Client: What does the target's arginine near the C-terminus offer a binder?

Consultant: A positive charge at the end of an exposed strand. The structures and outcomes here all come from computer prediction, with no experimental check.

Client: The target is a universal stress protein from Loigolactobacillus: MVEKVQEYQTILVGIDGSEQAKKAFEKAVETAERNKAKLIIAYVVENQAYTTADFASTGVEIAVTDVADQKRMLQGYLEKAKKVGIKEVQTVLAFGSPRQLMSRQLPKQYHIDLIIVGQSGLNAVERFMMGSVSAAITRDAPCDVLIVRSK

The starting minibinder has 71 residues: MFDISEFENIILDIIKSYKDEDEDEAYLVYKAKFDEEDYAYVGEAYLLTKNGLRKLFTFKVYEDGVLIFKN

This is the structural model for those sequences.
């Protein structure tokens, strides 16, 4: 019989600045390298309130600062992935529900066939609980999901 | 080989997420067997309800994470 080969072509990894996200990123790079896959590095900002128009009208300095920090973080991950040798890598800064973006919108938009997320973000009881967002992503995703251990 | 029990909460939490709100009496069930070539456990996850056993997903457990297959 034909040997089954798991080939992922486009991998999505979610980050949020936590140590768990750093571990998920490292695993995502390793997996992308092994599969010669495209890597999409996404940071989801759960603050839904502000568009460019709202930005101009609402005292937006704090929102701009938060976005600048997040863009710098994404750029750092991008550079790390390129240094390892990932040939196709890009970043996405997205706004909205982490659950819906990671399990539905981004996989559809980028044709994701593997989602990589950490077990939990900044949850204090990591060994005994899977984060509710990660569990929901895993259930709702249209593709395979790799949950990276928090240890 | 490493101990799968360190990943049991991850597996059970994923299984629990498939439970409907009105399924009061459901058992979270999985089975797994260690595969020396992959150095990973290979397993299947289920809900056992009054309507029977429902297969939810297959999975692999590596030392650093759990891979959930969607087909």
């Amino acid at each position: 019989m034909v040997e089954k080969v798991q080939e992922y072509q486009t991998i999505l990894v979610g980050i949020d600045g936590s140590e768990q996200a750093k571990k998920a990123f490292e695993k995502a790079v390793e997996t992308a390298e092994r599969n010669k896959a495209k890597l999409i590095i996404a940071y989801v900002v759960e603050n839904q309130a502000y568009t460019t128009a709202d930005f101009a009208s609402t005292g937006v300095e704090i929102a701009v600062t938060d976005v600048a920090d997040q863009k710098r973080m994404l750029q750092g991950y991008l550079e790390k992935a390129k240094k390892v040798g990932i040939k196709e890598v890009q970043t996405v800064l997205a706004f909205g529900s982490p659950r819906q973006l990671m399990s539905r919108q981004l996989p559809k938009q980028y044709h994701i066939d593997l989602i990589i997320v950490g077990q939990s973000g900044l949850n204090a009881v990591e060994r005994f609980m899977m984060g509710s967002v990660s569990a929901a992503i895993t259930r709702d995703a249209p593709c395979d999901v790799l949950i990276v251990r928090s240890k | 080989m490493f101990d799968i029990s360190e990943f049991e909460n991850i597996i059970l939490d994923i299984i629990k997420s498939y439970k409907d709100e009105d399924e009061d009496e459901a058992y979270l069930v999985y089975k797994a067997k260690f595969d020396e070539e992959d150095y990973a456990y290979v397993g299947e996850a289920y809900l056992l309800t009054k309507n029977g056993l429902r297969k939810l997903f297959t999975f692999k457990v590596y030392e650093d994470g759990v891979l959930i297959f969607k087909n």

How do they meet?

Consultant: The binder's fourth strand pairs with the target's V145 to that arginine, R149, while its first helix lies against the target's M130, T138 and R139.

Client: What does trial 1, D13->K/V66->I/F69->I/K70->L, do?

Consultant: Binder D13 touches target M130, V66 pairs with I147, F69 meets Q6, and K70 hydrogen-bonds to the backbone of T138 and R139. Predicted affinity falls sharply. L70 cannot make those side-chain bonds, a plausible cause, though the other mutations may contribute.

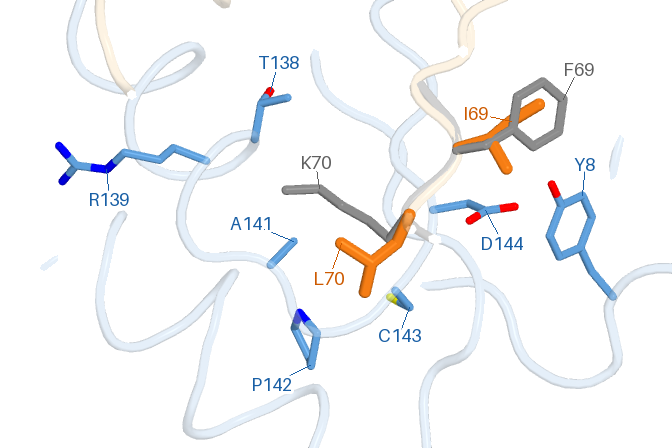
K70->L/F69->I near target T138, R139 and D144, with old side chains gray, new ones orange and target residues blue. Throughout, dashed lines are the polar contacts of just the one model drawn; some don't hold up in repeat predictions, and the text doesn't count them.

Client: And trial 2, Y27->E?

Consultant: Binder Y27, on the first strand, has no lasting target contact. The mutation is expected to help, and this design becomes the reference. E27 makes no contact either, so the interface doesn't explain the gain.

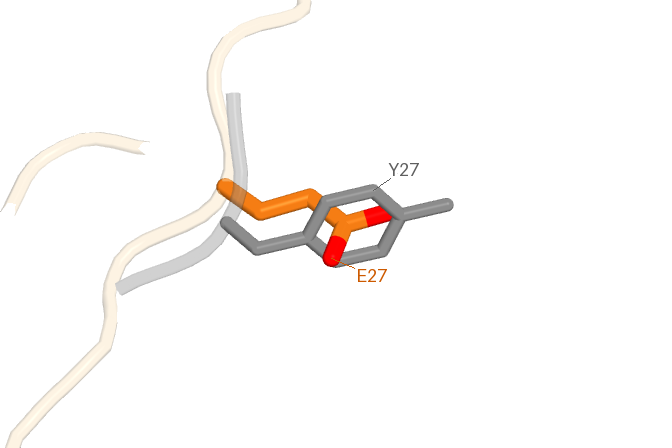
Y27->E, with no target residue near enough to draw.

Client: Trial 3 is E6->F/F7->Y/E27->Y/V29->A.

Consultant: Binder E6 forms a salt bridge with target R149, F7 rests against it, and E27 and V29 make no steady contact. The set is expected to hurt badly. F6 trades the bridge for target F128, while Y7 stays on R149. Undoing Y27->E probably accounts for some of the loss.

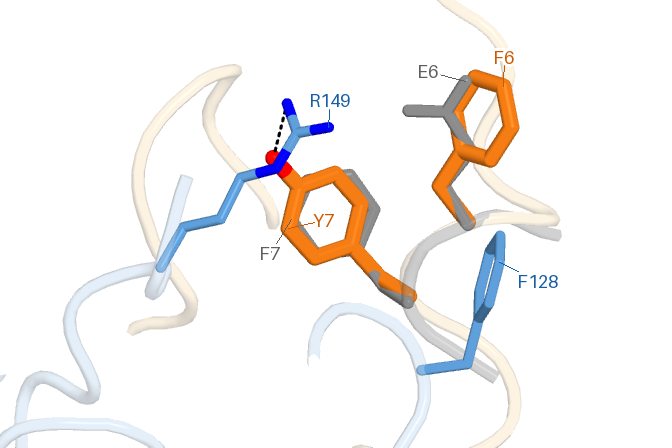
E6->F/F7->Y beside target F128 and R149.

Client: What about trial 4, M1->P/F7->N/I14->V/V29->E?

Consultant: Binder F7 lies against target R149, and I14 against M130 and T138; M1 and V29 are off the interface. Predicted affinity is higher, so all four mutations enter the reference. N7 hydrogen-bonds to R149, V14 keeps its partners, and binder I10 now reaches target I147 and R149. Smaller side chains may let the helix settle, but no mutation can be credited alone.

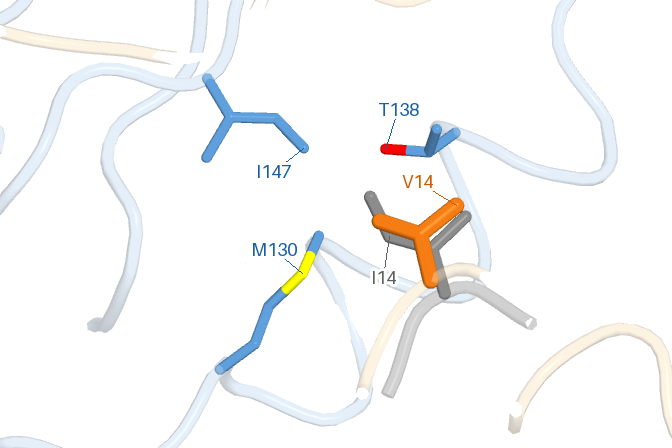
I14->V beside target M130, T138 and I147.

Client: Trial 5, F69->K?

Consultant: Binder F69 only grazes target Q6, Y8 and D144. Predicted affinity hardly moves, and the reference stays. K69 forms salt bridges with target E7 and D144, perhaps too exposed to water to add much.

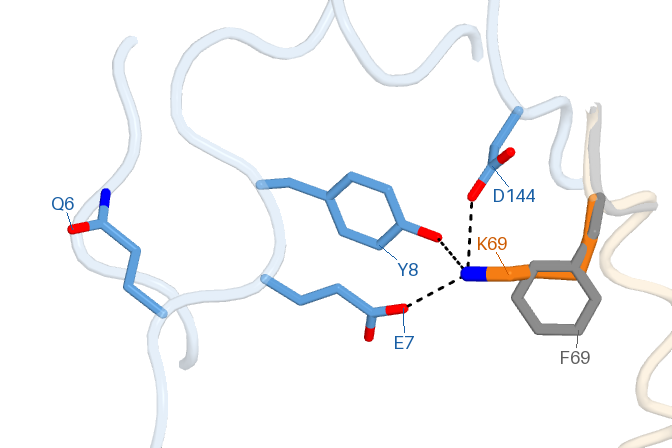
F69->K near target E7 and D144.

Client: How does trial 6, I10->R/Y18->D/G65->H/L67->I, fare?

Consultant: Binder I10 nestles against target Q119, I147 and R149, Y18 against R139, and L67 against L146, while G65 skims the target strand. Predicted affinity is far lower. R10 turns to the backbone of target R127 and F128, D18 loses contact, and H65 presses on K27 and L146. Lost packing and crowding could both matter.

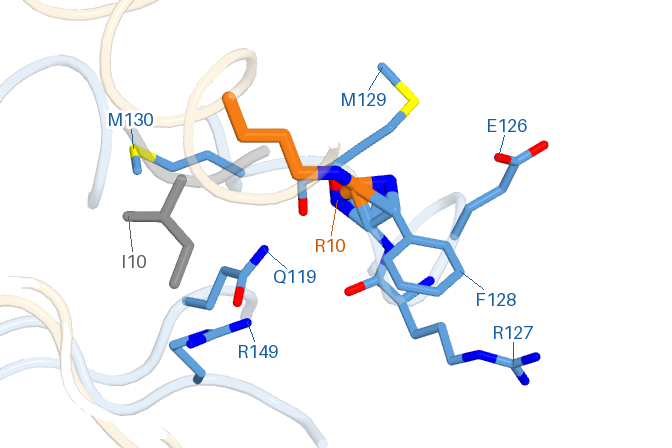
I10->R near target R127, F128 and Q119.

Client: Trial 7 combines I10->S/D64->N/V66->I/K70->L.

Consultant: Besides the I10, V66 and K70 contacts already described, binder D64 has a salt bridge with target K27. Together these are expected to hurt greatly. The strand pairing survives, but S10 only hydrogen-bonds to Q119, N64 loses the bridge, and L70 loses lysine's side-chain bonds. Backbone pairing alone seems insufficient.

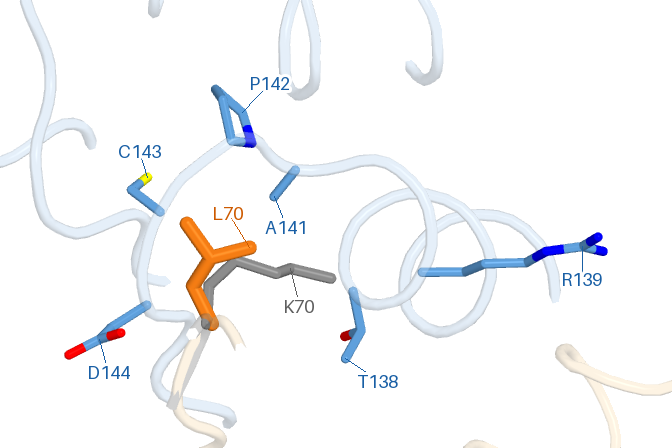
K70->L beside target T138, R139 and P142.

Client: And trial 8, E6->L/I10->Y/S17->Q/D20->R?

Consultant: Binder E6 and D20 form salt bridges with target R149 and R139, I10 sits on I147, and S17 touches A135 and R139. Predicted affinity is lower. Y10 keeps I147 and Q17 hydrogen-bonds to R139, but both bridges go, as does binder Y18's contact. An arginine at binder position 20 may be repelled by target R139.

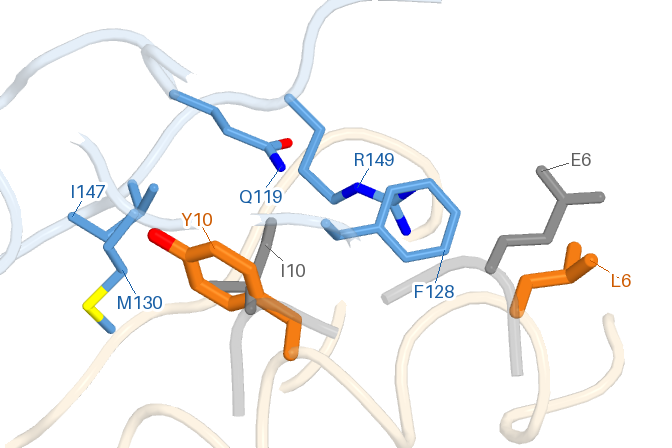
I10->Y/E6->L near target M130, I147 and R149.

Client: Trial 9, I10->H/D13->V/I68->Y/F69->I?

Consultant: Binder I10, D13 and I68 contact target I147, M130 and T138 respectively; F69 is peripheral. The expected harm is large. No reliable binding arrangement emerges, so there are no new contacts to interpret. Tyrosine may be too bulky at 68, but that is a guess.

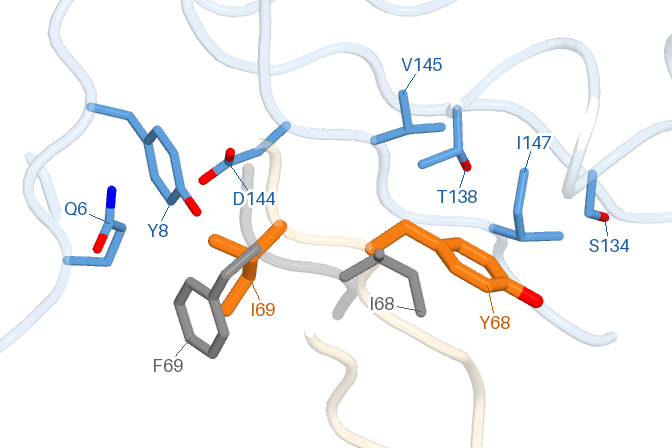
I68->Y/F69->I with target T138, D144 and V145.

Client: What happens in trial 10, D38->E?

Consultant: Binder D38 sits in a loop without a steady partner. Predicted affinity is essentially unchanged. E38 approaches the like-charged target E3, apparently at little cost.

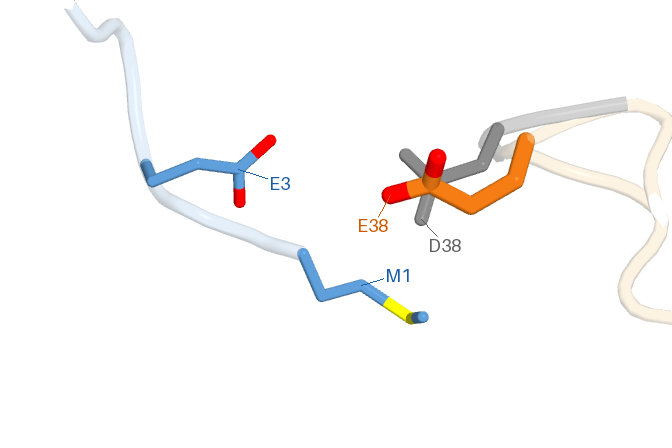
D38->E near target M1 and E3.

Client: Trial 11, N51->K?

Consultant: Binder N51 is another loop residue off the interface. The mutation is expected neither to help nor to hurt, probably because K51 finds no partner either.

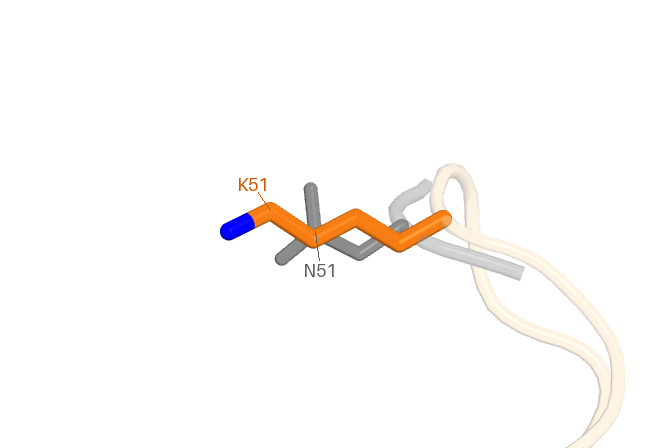
N51->K, with no target residue close enough to show.

Client: Trial 12 is G65->K.

Consultant: Binder G65 lightly brushes target L146 through R149. Predicted affinity drops steeply. K65 pushes against target K27 and L146, near the positive R34, and binder D64 stops packing on K27. Crowding and repulsion are likely reasons; crowding would also fit the earlier histidine.

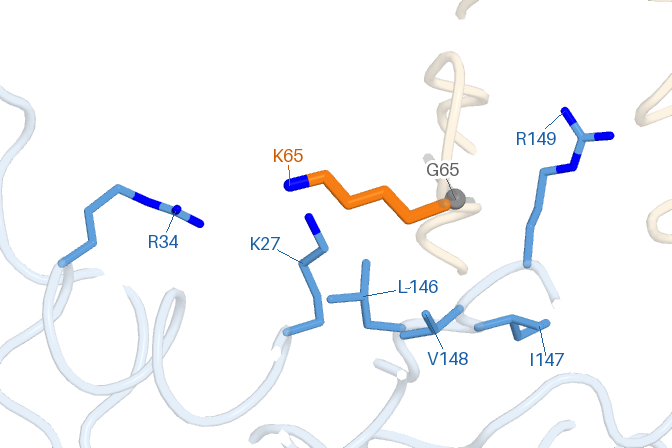
G65->K among target K27, R34 and L146.

Client: And trial 13, Y18->F?

Consultant: Binder Y18 leans on target R139. Predicted affinity stays about level. F18 keeps that contact, suggesting the hydroxyl is dispensable.

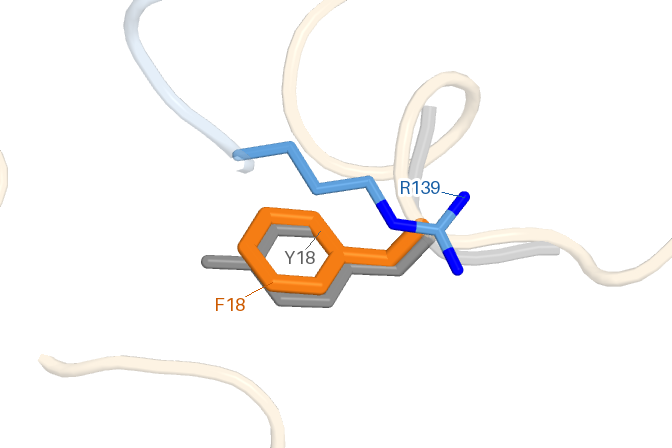
Y18->F beside target R139.

Client: Trial 14, E6->S?

Consultant: Binder E6 makes its salt bridge with target R149. No real change in predicted affinity follows. S6 scarcely reaches R149, so that bridge seems to contribute little, and its loss probably doesn't explain trials 3 and 8.

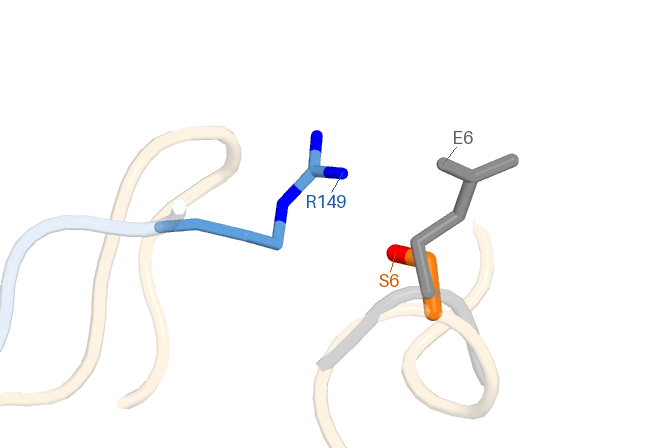
E6->S beside target R149.

Client: What of trial 15, I10->Q?

Consultant: Binder I10 lies against target Q119, I147 and R149. This is expected to hurt. Q10 hydrogen-bonds to Q119 but leaves the other two, so a polar bond seems a poor substitute for hydrophobic packing here.

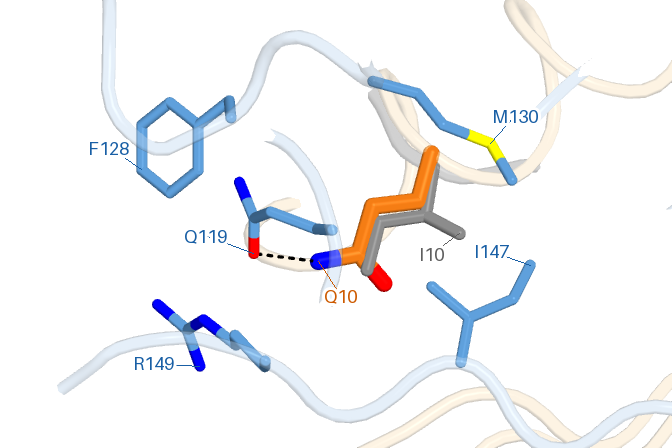
I10->Q near target Q119, I147 and R149.

Client: Trial 16 brings I10->M/Y18->Q/L67->I/I68->M.

Consultant: Binder I10 touches target I147, Y18 touches R139, L67 covers L146, and I68 meets T138 while pairing with V145. Predicted affinity is much lower. M10 and Q18 keep their partners, but the binder shifts: I67 now pairs with I147, and M68 moves to Y8, L114 and L146. The strand appears to slip out of register.

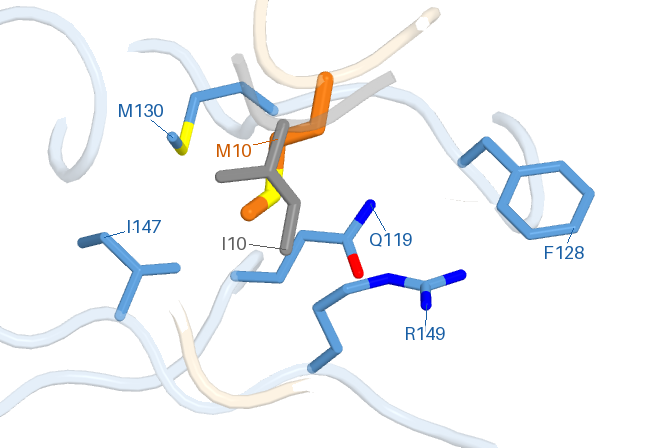
I10->M near target Q119, M130 and I147.

Client: Trial 17, L67->S?

Consultant: Binder L67 rests on target L146. Lower affinity is predicted. S67 hardly touches it, presumably being too small and polar to cover that hydrophobic side chain.

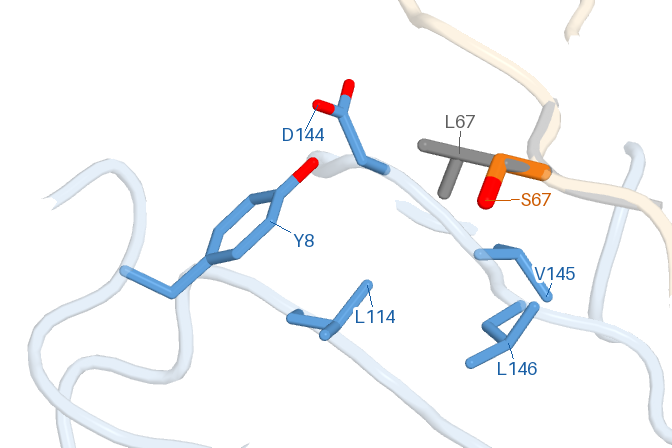
L67->S near target V145 and L146.

Client: And trial 18, I10->A/D13->I/D20->E/L67->G?

Consultant: Binder I10 and L67 cover target I147 and L146, D13 hydrogen-bonds to M130's backbone, and D20 pairs with R139. The set is expected to hurt severely, and the binder can no longer be placed with confidence. Stripping both hydrophobic side chains is a likely cause, consistent with trials 15 and 17.

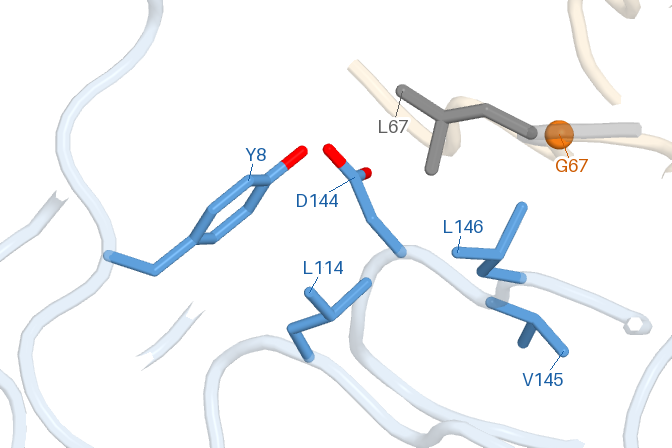
L67->G with target L114, V145 and L146.

Client: Which design is best overall?

Consultant: The reference from trial 4, carrying M1->P/F7->N/I14->V/Y27->E/V29->E. Its predicted affinity is far higher than the starting design's, and its interface is modelled with confidence.

Its sequence is: PFDISENENIILDVIKSYKDEDEDEAELEYKAKFDEEDYAYVGEAYLLTKNGLRKLFTFKVYEDGVLIFKN

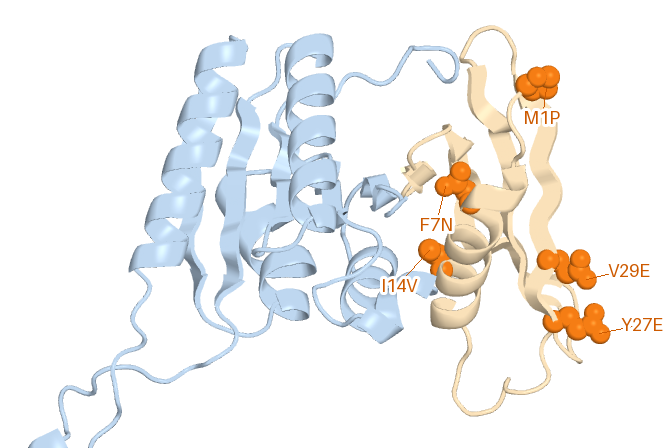
The final complex, with the target pale blue, the binder pale orange and side chains changed from the start as orange spheres.

Client: So what does this target want from a binder?

Consultant: The predictions favor a strand paired with target V145 through R149, supported by hydrophobic side chains: isoleucine at binder position 10 against target I147, and leucine at 67 against L146. They favor glycine at binder 65, where room seems scarce. Either tyrosine or phenylalanine at 18 suits target R139.

Less certainly, because these changed only in groups, they favor binder K70 bonding to the target backbone around T138, I68 and V14 against T138, D13 against M130, N7 against R149, and acidic D20 and D64 facing R139 and K27. Binder E27 is favored without a direct contact, while positions 6, 38, 51 and 69 tolerate the single mutations tried.

They argue against polar replacements at binder 10 or 67, and against bulk or positive charge at 65.